Side-chain edits to a minibinder against an Olsenella BPL/LPL protein

The target was a BPL/LPL catalytic domain-containing protein from Olsenella, represented by a sequence that may cover a single domain: MTLHPKLPLHYVHGVPWCVALGVVDYLRDAGLERAGVFWPHDIDRGDGELLTMTVSGGADEEGMYVTLRVQGEAPGMDVGALDAAVRRRVDAWERAVSEGRCAAGPLASFLSELFDRMTLMGADVDVLYPNGRPFDRGSLAGLDVWGRATVRCADGSELQIAPEQARLRRAR

The starting design was a helical minibinder of 76 residues: MSATFRAIEELLERKEGGEVSGELRELIEEAARTIEASPPLAFYFEKKYANPEGQEALIAFLEDMVERLRRRRARR

Here is the predicted structure of the unmutated complex.
């Protein structure tokens, strides 16, 4: 699907998280009551499967656009309902930005919901390089308004990671 | 009244420009309990409240939490 968010350019960074919440809304409405976000912005169905979301962007005659693709669709997925759920989230976010509620950063207006919807929030996690090799371990202690995760390590130190630096896995 | 409740009350009174009352006070009380019961929420709250620059992000965070609690009550 393609979106034309009515947002200042620097808010585009938040699109994957906002869209992920919309996909989660759809899945929960469709009966997957434990669906959530798997950091950074993959979809956890709550039944043991992850859906990968691919986001790309560009510009056209209507302005900036974002294209979204969700891999691993569930059978019987209602594309129209999915599209509507995502657009409702984007519309609400656009309103929040216009009302000044995202001055602290792109995720500010829905960050507390991400804490609620993020599968690994509060869990013990392995911190992996992007290639999958583990390099640290701790508890997932939070997110910031830019989507960076904070992992609190056993020695009390805090590791802040961006999506391009690391991935997380539930610790075994 | 917990310290978390008083901190939320202070921040939202500052934003509103006056005393919070009624339903909003009840929602703040529920938000405080939610934060205190969740280590990640408590950690985020503590870190942002201690830093004046972090308090703007915390206000936005709390407004979202309170609104979600309000919607939950309205569905009953």
């Amino acid at each position: 699907m393609t979106l034309h968010p009515k947002l200042p350019l620097h808010y585009v960074h938040g699109v994957p998280w906002c869209v992920a919440l919309g996909v989660v809304d759809y899945l929960r409405d469709a009966g997957l009551e434990r669906a959530g976000v798997f950091w950074p912005h993959d979809i956890d169905r709550g039944d043991g499967e992850l859906l990968t979301m691919t986001v790309s962007g560009g510009a056209d005659e209507e302005g900036m656009y974002v294209t979204l693709r969700v891999q691993g669709e569930a059978p019987g997925m209602d594309v129209g309902a999915l599209d509507a759920a995502v657009r409702r989230r984007v519309d609400a976010w656009e309103r929040a930005v216009s009302e000044g509620r995202c001055a602290a950063g792109p995720l500010a207006s829905f960050l507390s919901e991400l804490f609620d919807r993020m599968t690994l929030m509060g869990a013990d996690v392995d911190v992996l390089y992007p290639n999958g090799r583990p390099f640290d371990r701790g508890s997932l202690a939070g997110l910031d308004v830019w989507g960076r995760a904070t992992v609190r390590c056993a020695d009390g130190s805090e590791l802040q990671i961006a999506p391009e630096q690391a991935r997380l896995r539930r610790a075994r | 009244m917990s310290a978390t409740f008083r901190a939320i009350e202070e921040l939202l009174e500052r934003k509103e420009g006056g005393e919070v009352s009624g339903e909003l006070r009840e929602l703040i009380e529920e938000a405080a309990r939610t934060i205190e019961a969740s280590p990640p929420l408590a950690f985020y709250f503590e870190k942002k409240y201690a830093n004046p620059e972090g308090q703007e992000a915390l206000i936005a965070f709390l407004e979202d939490m309170v609104e979600r609690l309000r919607r939950r009550r309205a569905r009953r």

The site combined a target helix, bearing L111, S112, E113, F115 and D116, with neighbouring loops and strands, including A141, R152 and E158. The binder faced it with its third and fourth helices. All structures and binding outcomes described here were computed, with no affinity measurements behind them. Each candidate was made from, and compared with, the current lead, initially the starting design.

The first candidate combined K47R, A57F, D64Q and R68A, and computed binding went down sharply. On the binder's fourth helix, D64 and R68 had hydrogen-bonded to target S112, and R68 had formed a salt bridge with D116. Alanine cannot supply those side-chain interactions, a plausible cost, although the edits were not separated and the complex could not be modelled reliably.

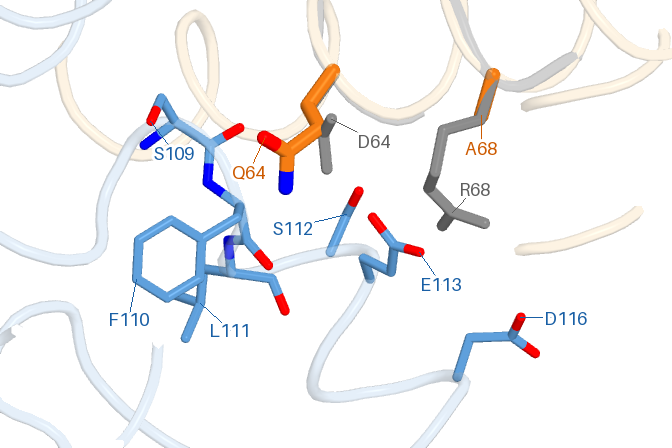
D64Q and R68A overlaid on the lead's pose near target S112, E113 and D116, with old side chains gray, new ones orange and target residues blue. These views use one predicted model apiece and draw its polar contacts as dashes; the text counts only contacts that most of the models share.

With P40M, the binder was predicted to bind far more weakly. Its proline, on the third helix, had rested against target F115, M121 and G122. No dependable placement emerged for methionine, whose longer, flexible chain may fit poorly where a compact ring had sat.

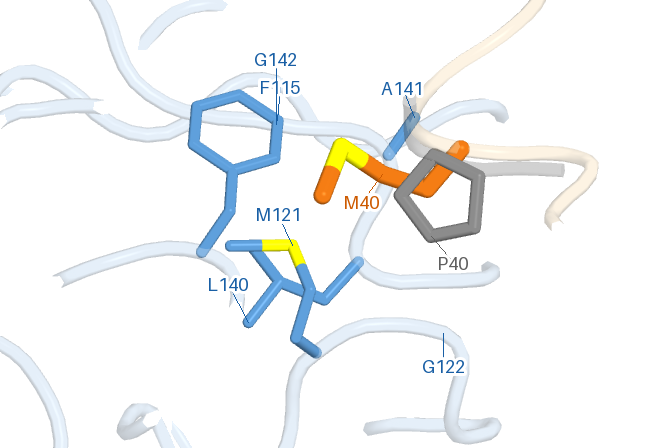
P40M overlaid on the lead's pose beside target F115, M121 and G122.

F43V, also on the third helix, underperformed badly in silico. The phenylalanine had lain against target strand residues A141, R152 and E158. Valine is short and branches near the backbone, which helices tend to disfavor, but the binding geometry was too uncertain to confirm either as the cause.

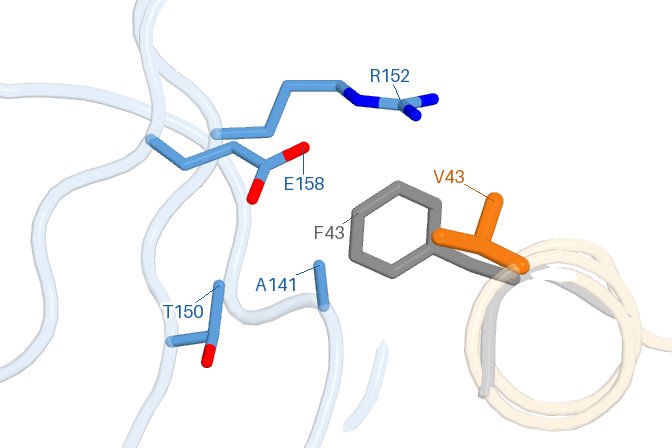
F43V superimposed on the lead's pose near target A141, R152 and E158.

F43M was expected to be a much weaker binder. Methionine is hydrophobic and suits helices, so those properties alone appeared insufficient to replace the ring against the target strands. Its own contacts could not be assigned.

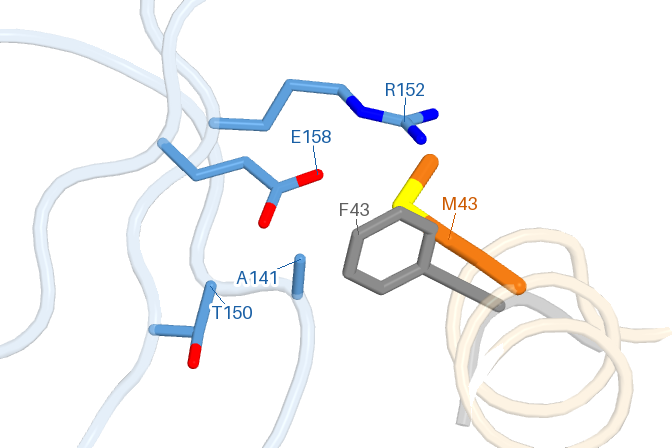
F43M in the lead's pose, with target A141, T150, R152 and E158.

Together, P40E, F43L, F61Y and D64F sent computed binding steeply down. Binder F61, on the fourth helix, had nestled against target L111, S112 and F115. Adding a hydroxyl there and a charge at position 40 may have been costly near nonpolar surface, as may removing the hydrogen-bonding group of D64. No credible complex was available to distinguish these possibilities.

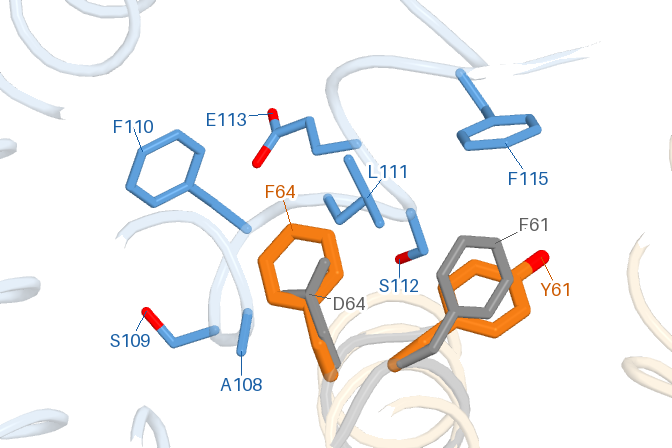
D64F and F61Y overlaid on the lead's pose near target L111, S112 and F115.

The M65Y candidate was predicted to bind much more weakly. This fourth-helix methionine had touched target S112 and shared a backbone hydrogen bond with it. A rigid tyrosine ring might crowd that close approach, although its position remained unresolved.

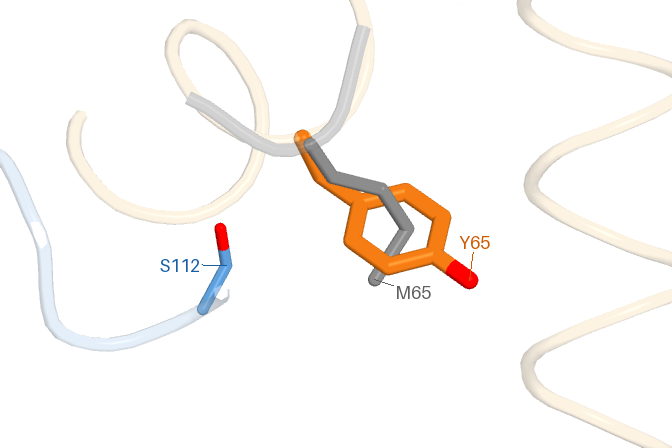
M65Y beside target S112.

A candidate carrying L41Y, K47F, A60S and F61L underperformed heavily in silico. In the current lead, binder K47 formed a salt bridge with target E158, L41 and F61 met F115, and A60 met A108. Removing the charge while reshaping the nonpolar contacts offered several possible causes, and the new arrangement was uncertain.

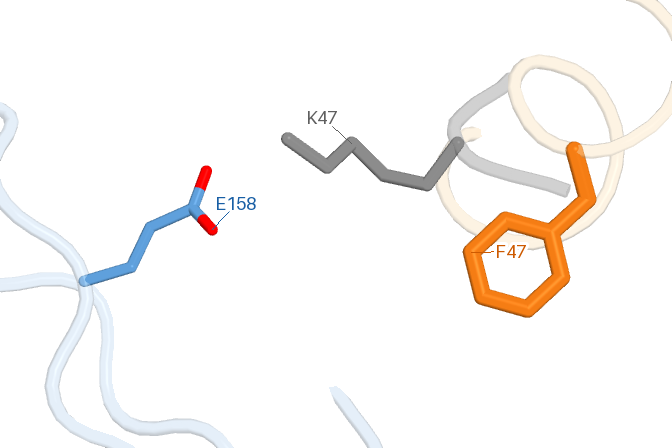
K47F superimposed on the lead's pose opposite target E158.

Computed binding fell a long way with F43L, A57K, F61A and D64L. Alanine removed the ring that had met target L111 and F115, while leucine at binder position 64 could not reproduce aspartate's hydrogen bond to S112. Either loss might have mattered, but no trustworthy complex was obtained.

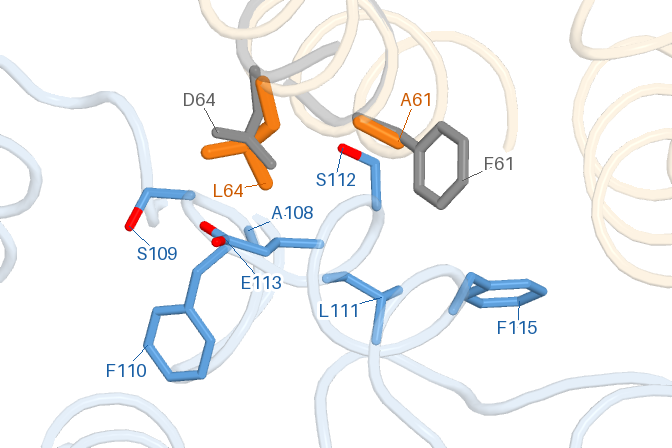
D64L and F61A in the lead's pose, near target L111, S112 and F115.

F43R was expected to make a far weaker binder. Arginine could in principle pair with target E158, but it would also bring positive charge toward R152, where phenylalanine had been neutral. Without a settled binding geometry, such repulsion remained conjecture.

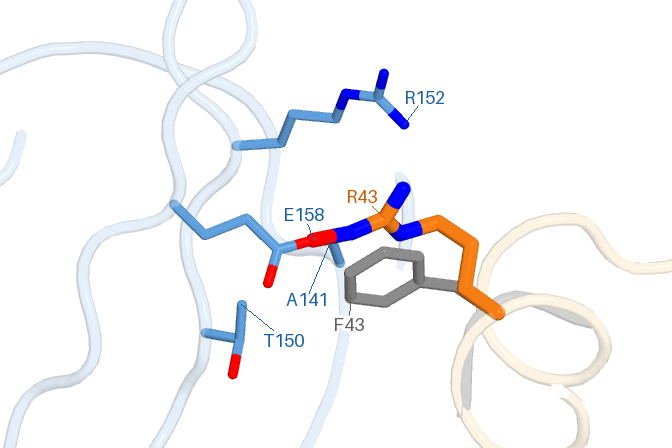
F43R with target A141, R152 and E158.

F61W lowered computed binding greatly. Tryptophan kept the aromatic character, yet the binder could no longer be placed reliably. The space that phenylalanine occupied beside target L111, S112 and F115 may therefore be selective for shape.

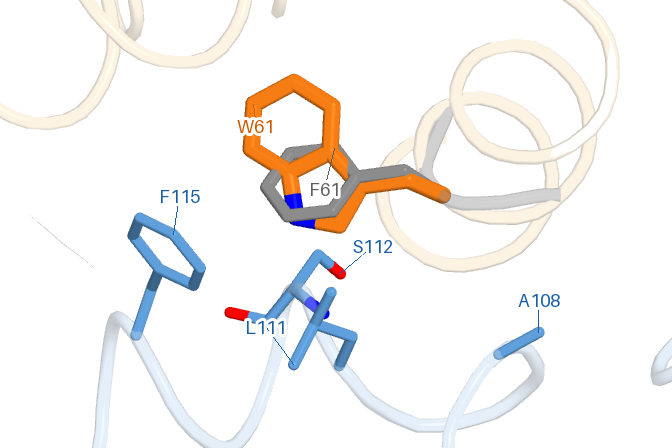
F61W overlaid on the lead's pose beside target L111, S112 and F115.

T34R was predicted to bind more tightly, and this candidate became the current lead. Neither threonine nor arginine at this second-helix position made persistent contact with the target, so the interface did not explain the gain. Arginine's greater helix propensity may have helped the binder's own fold.

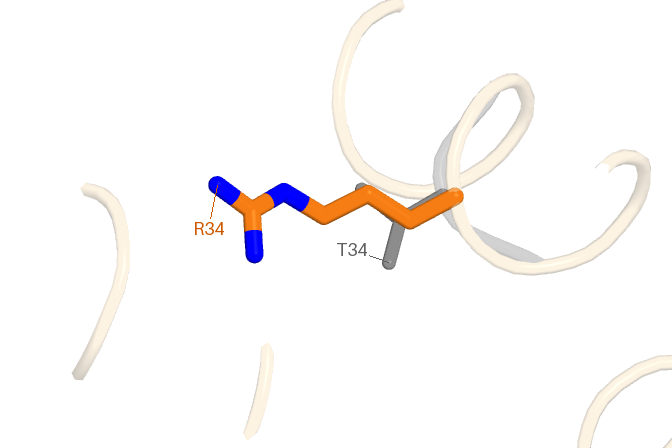
T34R, with no target residue near enough to be drawn.

On that background, P40E, Y44L, K47D and F61N underperformed by a wide margin in silico. Binder Y44 and F61 had both covered target L111 and F115, and both rings were now gone. K47D also put a negative charge in place of the partner of target E158. Any of the edits could have contributed, and the new contacts were indeterminate.

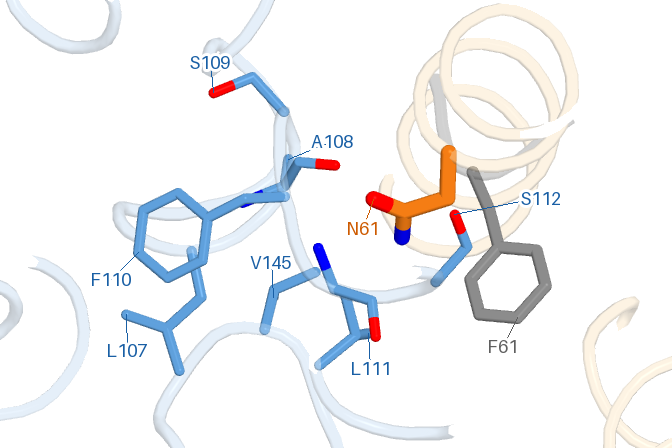
F61N superimposed on the lead's pose near target A108, L111 and S112.

F61L alone was predicted to bind far more weakly. Leucine preserved hydrophobicity but gave no convincing complex. Taken with the tryptophan result, this suggested that the surface around target L111 and F115 favored phenylalanine's particular size and flatness.

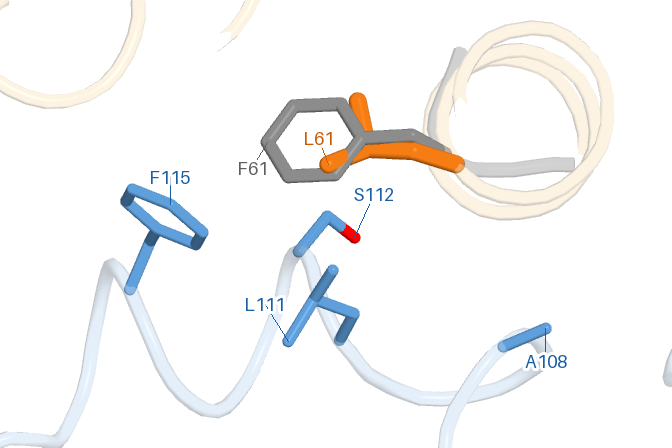
F61L beside target L111, S112 and F115.

A60V left computed binding essentially unchanged and was not adopted at this step. On the fourth helix, alanine had touched target A108, whereas valine reached R101. Binder P40 gained contact with target A141, and D64 ceased to lie against S109, so the gains and losses may have balanced.

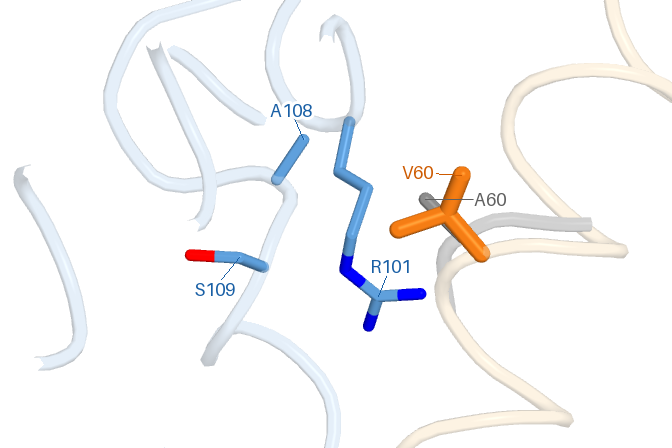
A60V among target R101, A108 and S109.

The combination of F43H, E56V, A60F and D64M was expected to be a much weaker binder. Binder E56 had only grazed target A103 and A104. More likely liabilities included a large ring where alanine had met A108 and the removal of aspartate's bond to S112, although the candidate could not be positioned with any certainty.

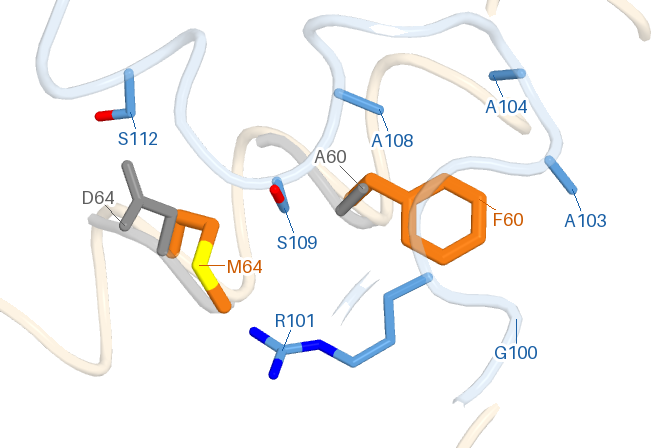
D64M and A60F near target R101, A108, S109 and S112.

M1H, K15R, F43L and A60V together outperformed the current lead in silico, and all four were carried forward with T34R. The terminal histidine, like the methionine before it, made no lasting target contact. R15, on the first helix, came near the like charge of target R101, which V60 now touched in place of A108. L43 only brushed the strand residues that phenylalanine had covered.

Elsewhere, binder E63 and R72 gained salt bridges to target R101 and D116, respectively, and P40 reached A141. Binder D64 lost its packing against S109, and M65 its backbone hydrogen bond with S112. The new charge pairs may have outweighed these losses, but no single edit could be credited, and A60V alone had been neutral.

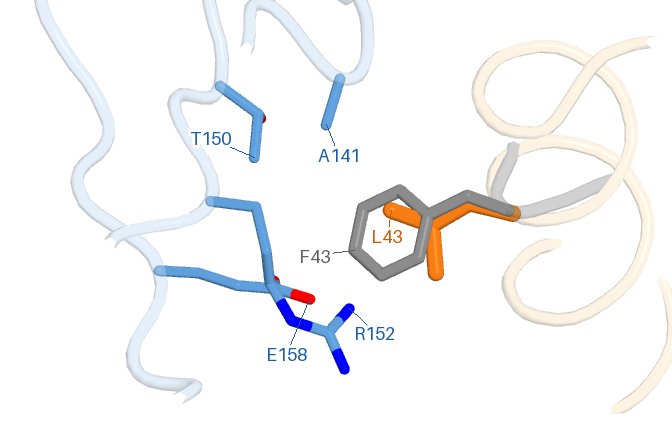
F43L with target A141, T150, R152 and E158.

With D64N, computed binding dropped sharply. Asparagine kept the hydrogen bond to target S112, added one to the backbone of S109 and removed a like charge near E113, all seemingly favorable. However, binder R68 lost its hydrogen bond to the S112 backbone. Aspartate may have helped to orient that arginine, though the contacts hardly accounted for so large a decline.

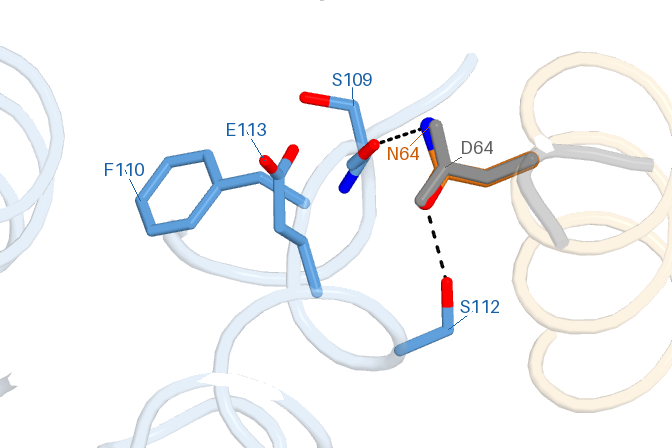
D64N beside target S109, S112 and E113.

P40G, L41F, Y44F and E63Q produced a candidate predicted to bind much more weakly. The first three altered binder residues gathered around target F115, while E63Q removed the charge paired with R101. Disturbed packing and a lost salt bridge were both plausible causes, but no reliable structure supported either.

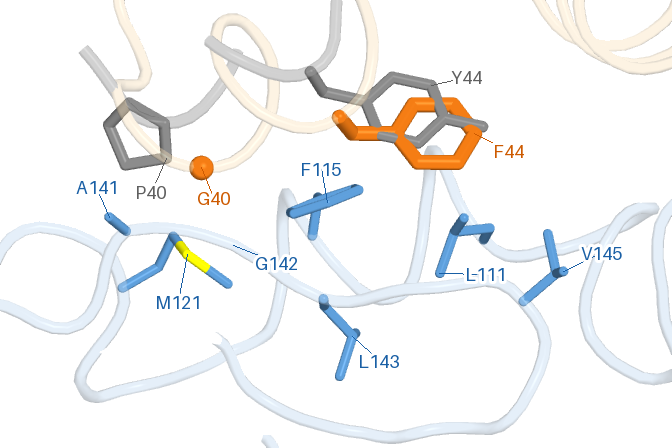
P40G and Y44F overlaid on the lead's pose near target L111, F115, M121 and A141.

The best design overall carried M1H, K15R, T34R, F43L and A60V. It was predicted to bind far more tightly than the starting design, with a confidently modelled interface. Its sequence was: HSATFRAIEELLERREGGEVSGELRELIEEAARRIEASPPLALYFEKKYANPEGQEALIVFLEDMVERLRRRRARR

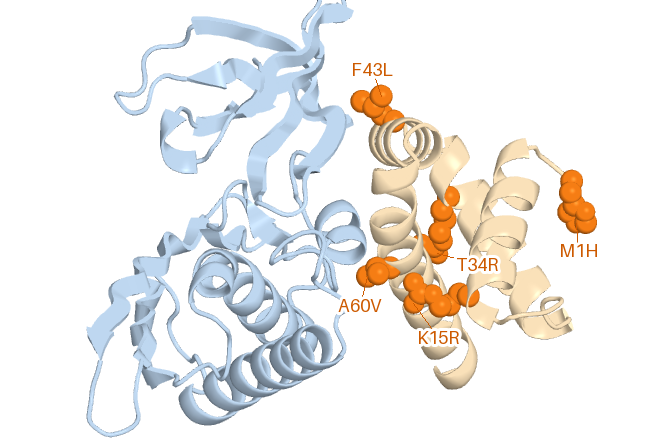
The final complex, with the target pale blue, the binder pale orange and side chains differing from the start as orange spheres.

The predictions favored a closely fitted, largely nonpolar group around target L111, F115 and M121: a compact proline at binder position 40, leucine at 41, tyrosine at 44 and phenylalanine at 61. Single edits supported the choices at 40 and 61, whereas 41 and 44 were changed only in combinations. Around this group, the favored design used D64 and R68 to hydrogen-bond with target S112, and set complementary charges against the target: K47 against E158, E63 against R101, and R68 and R72 against D116. Position 60 accepted alanine or valine. Position 43 accepted phenylalanine or, alongside other edits, a lightly contacting leucine.

The predictions argued against methionine at 40, valine, methionine or arginine at 43, leucine or tryptophan at 61, and tyrosine at 65. They also favored keeping the negative charge at 64, where even the similarly shaped asparagine was expected to weaken binding greatly.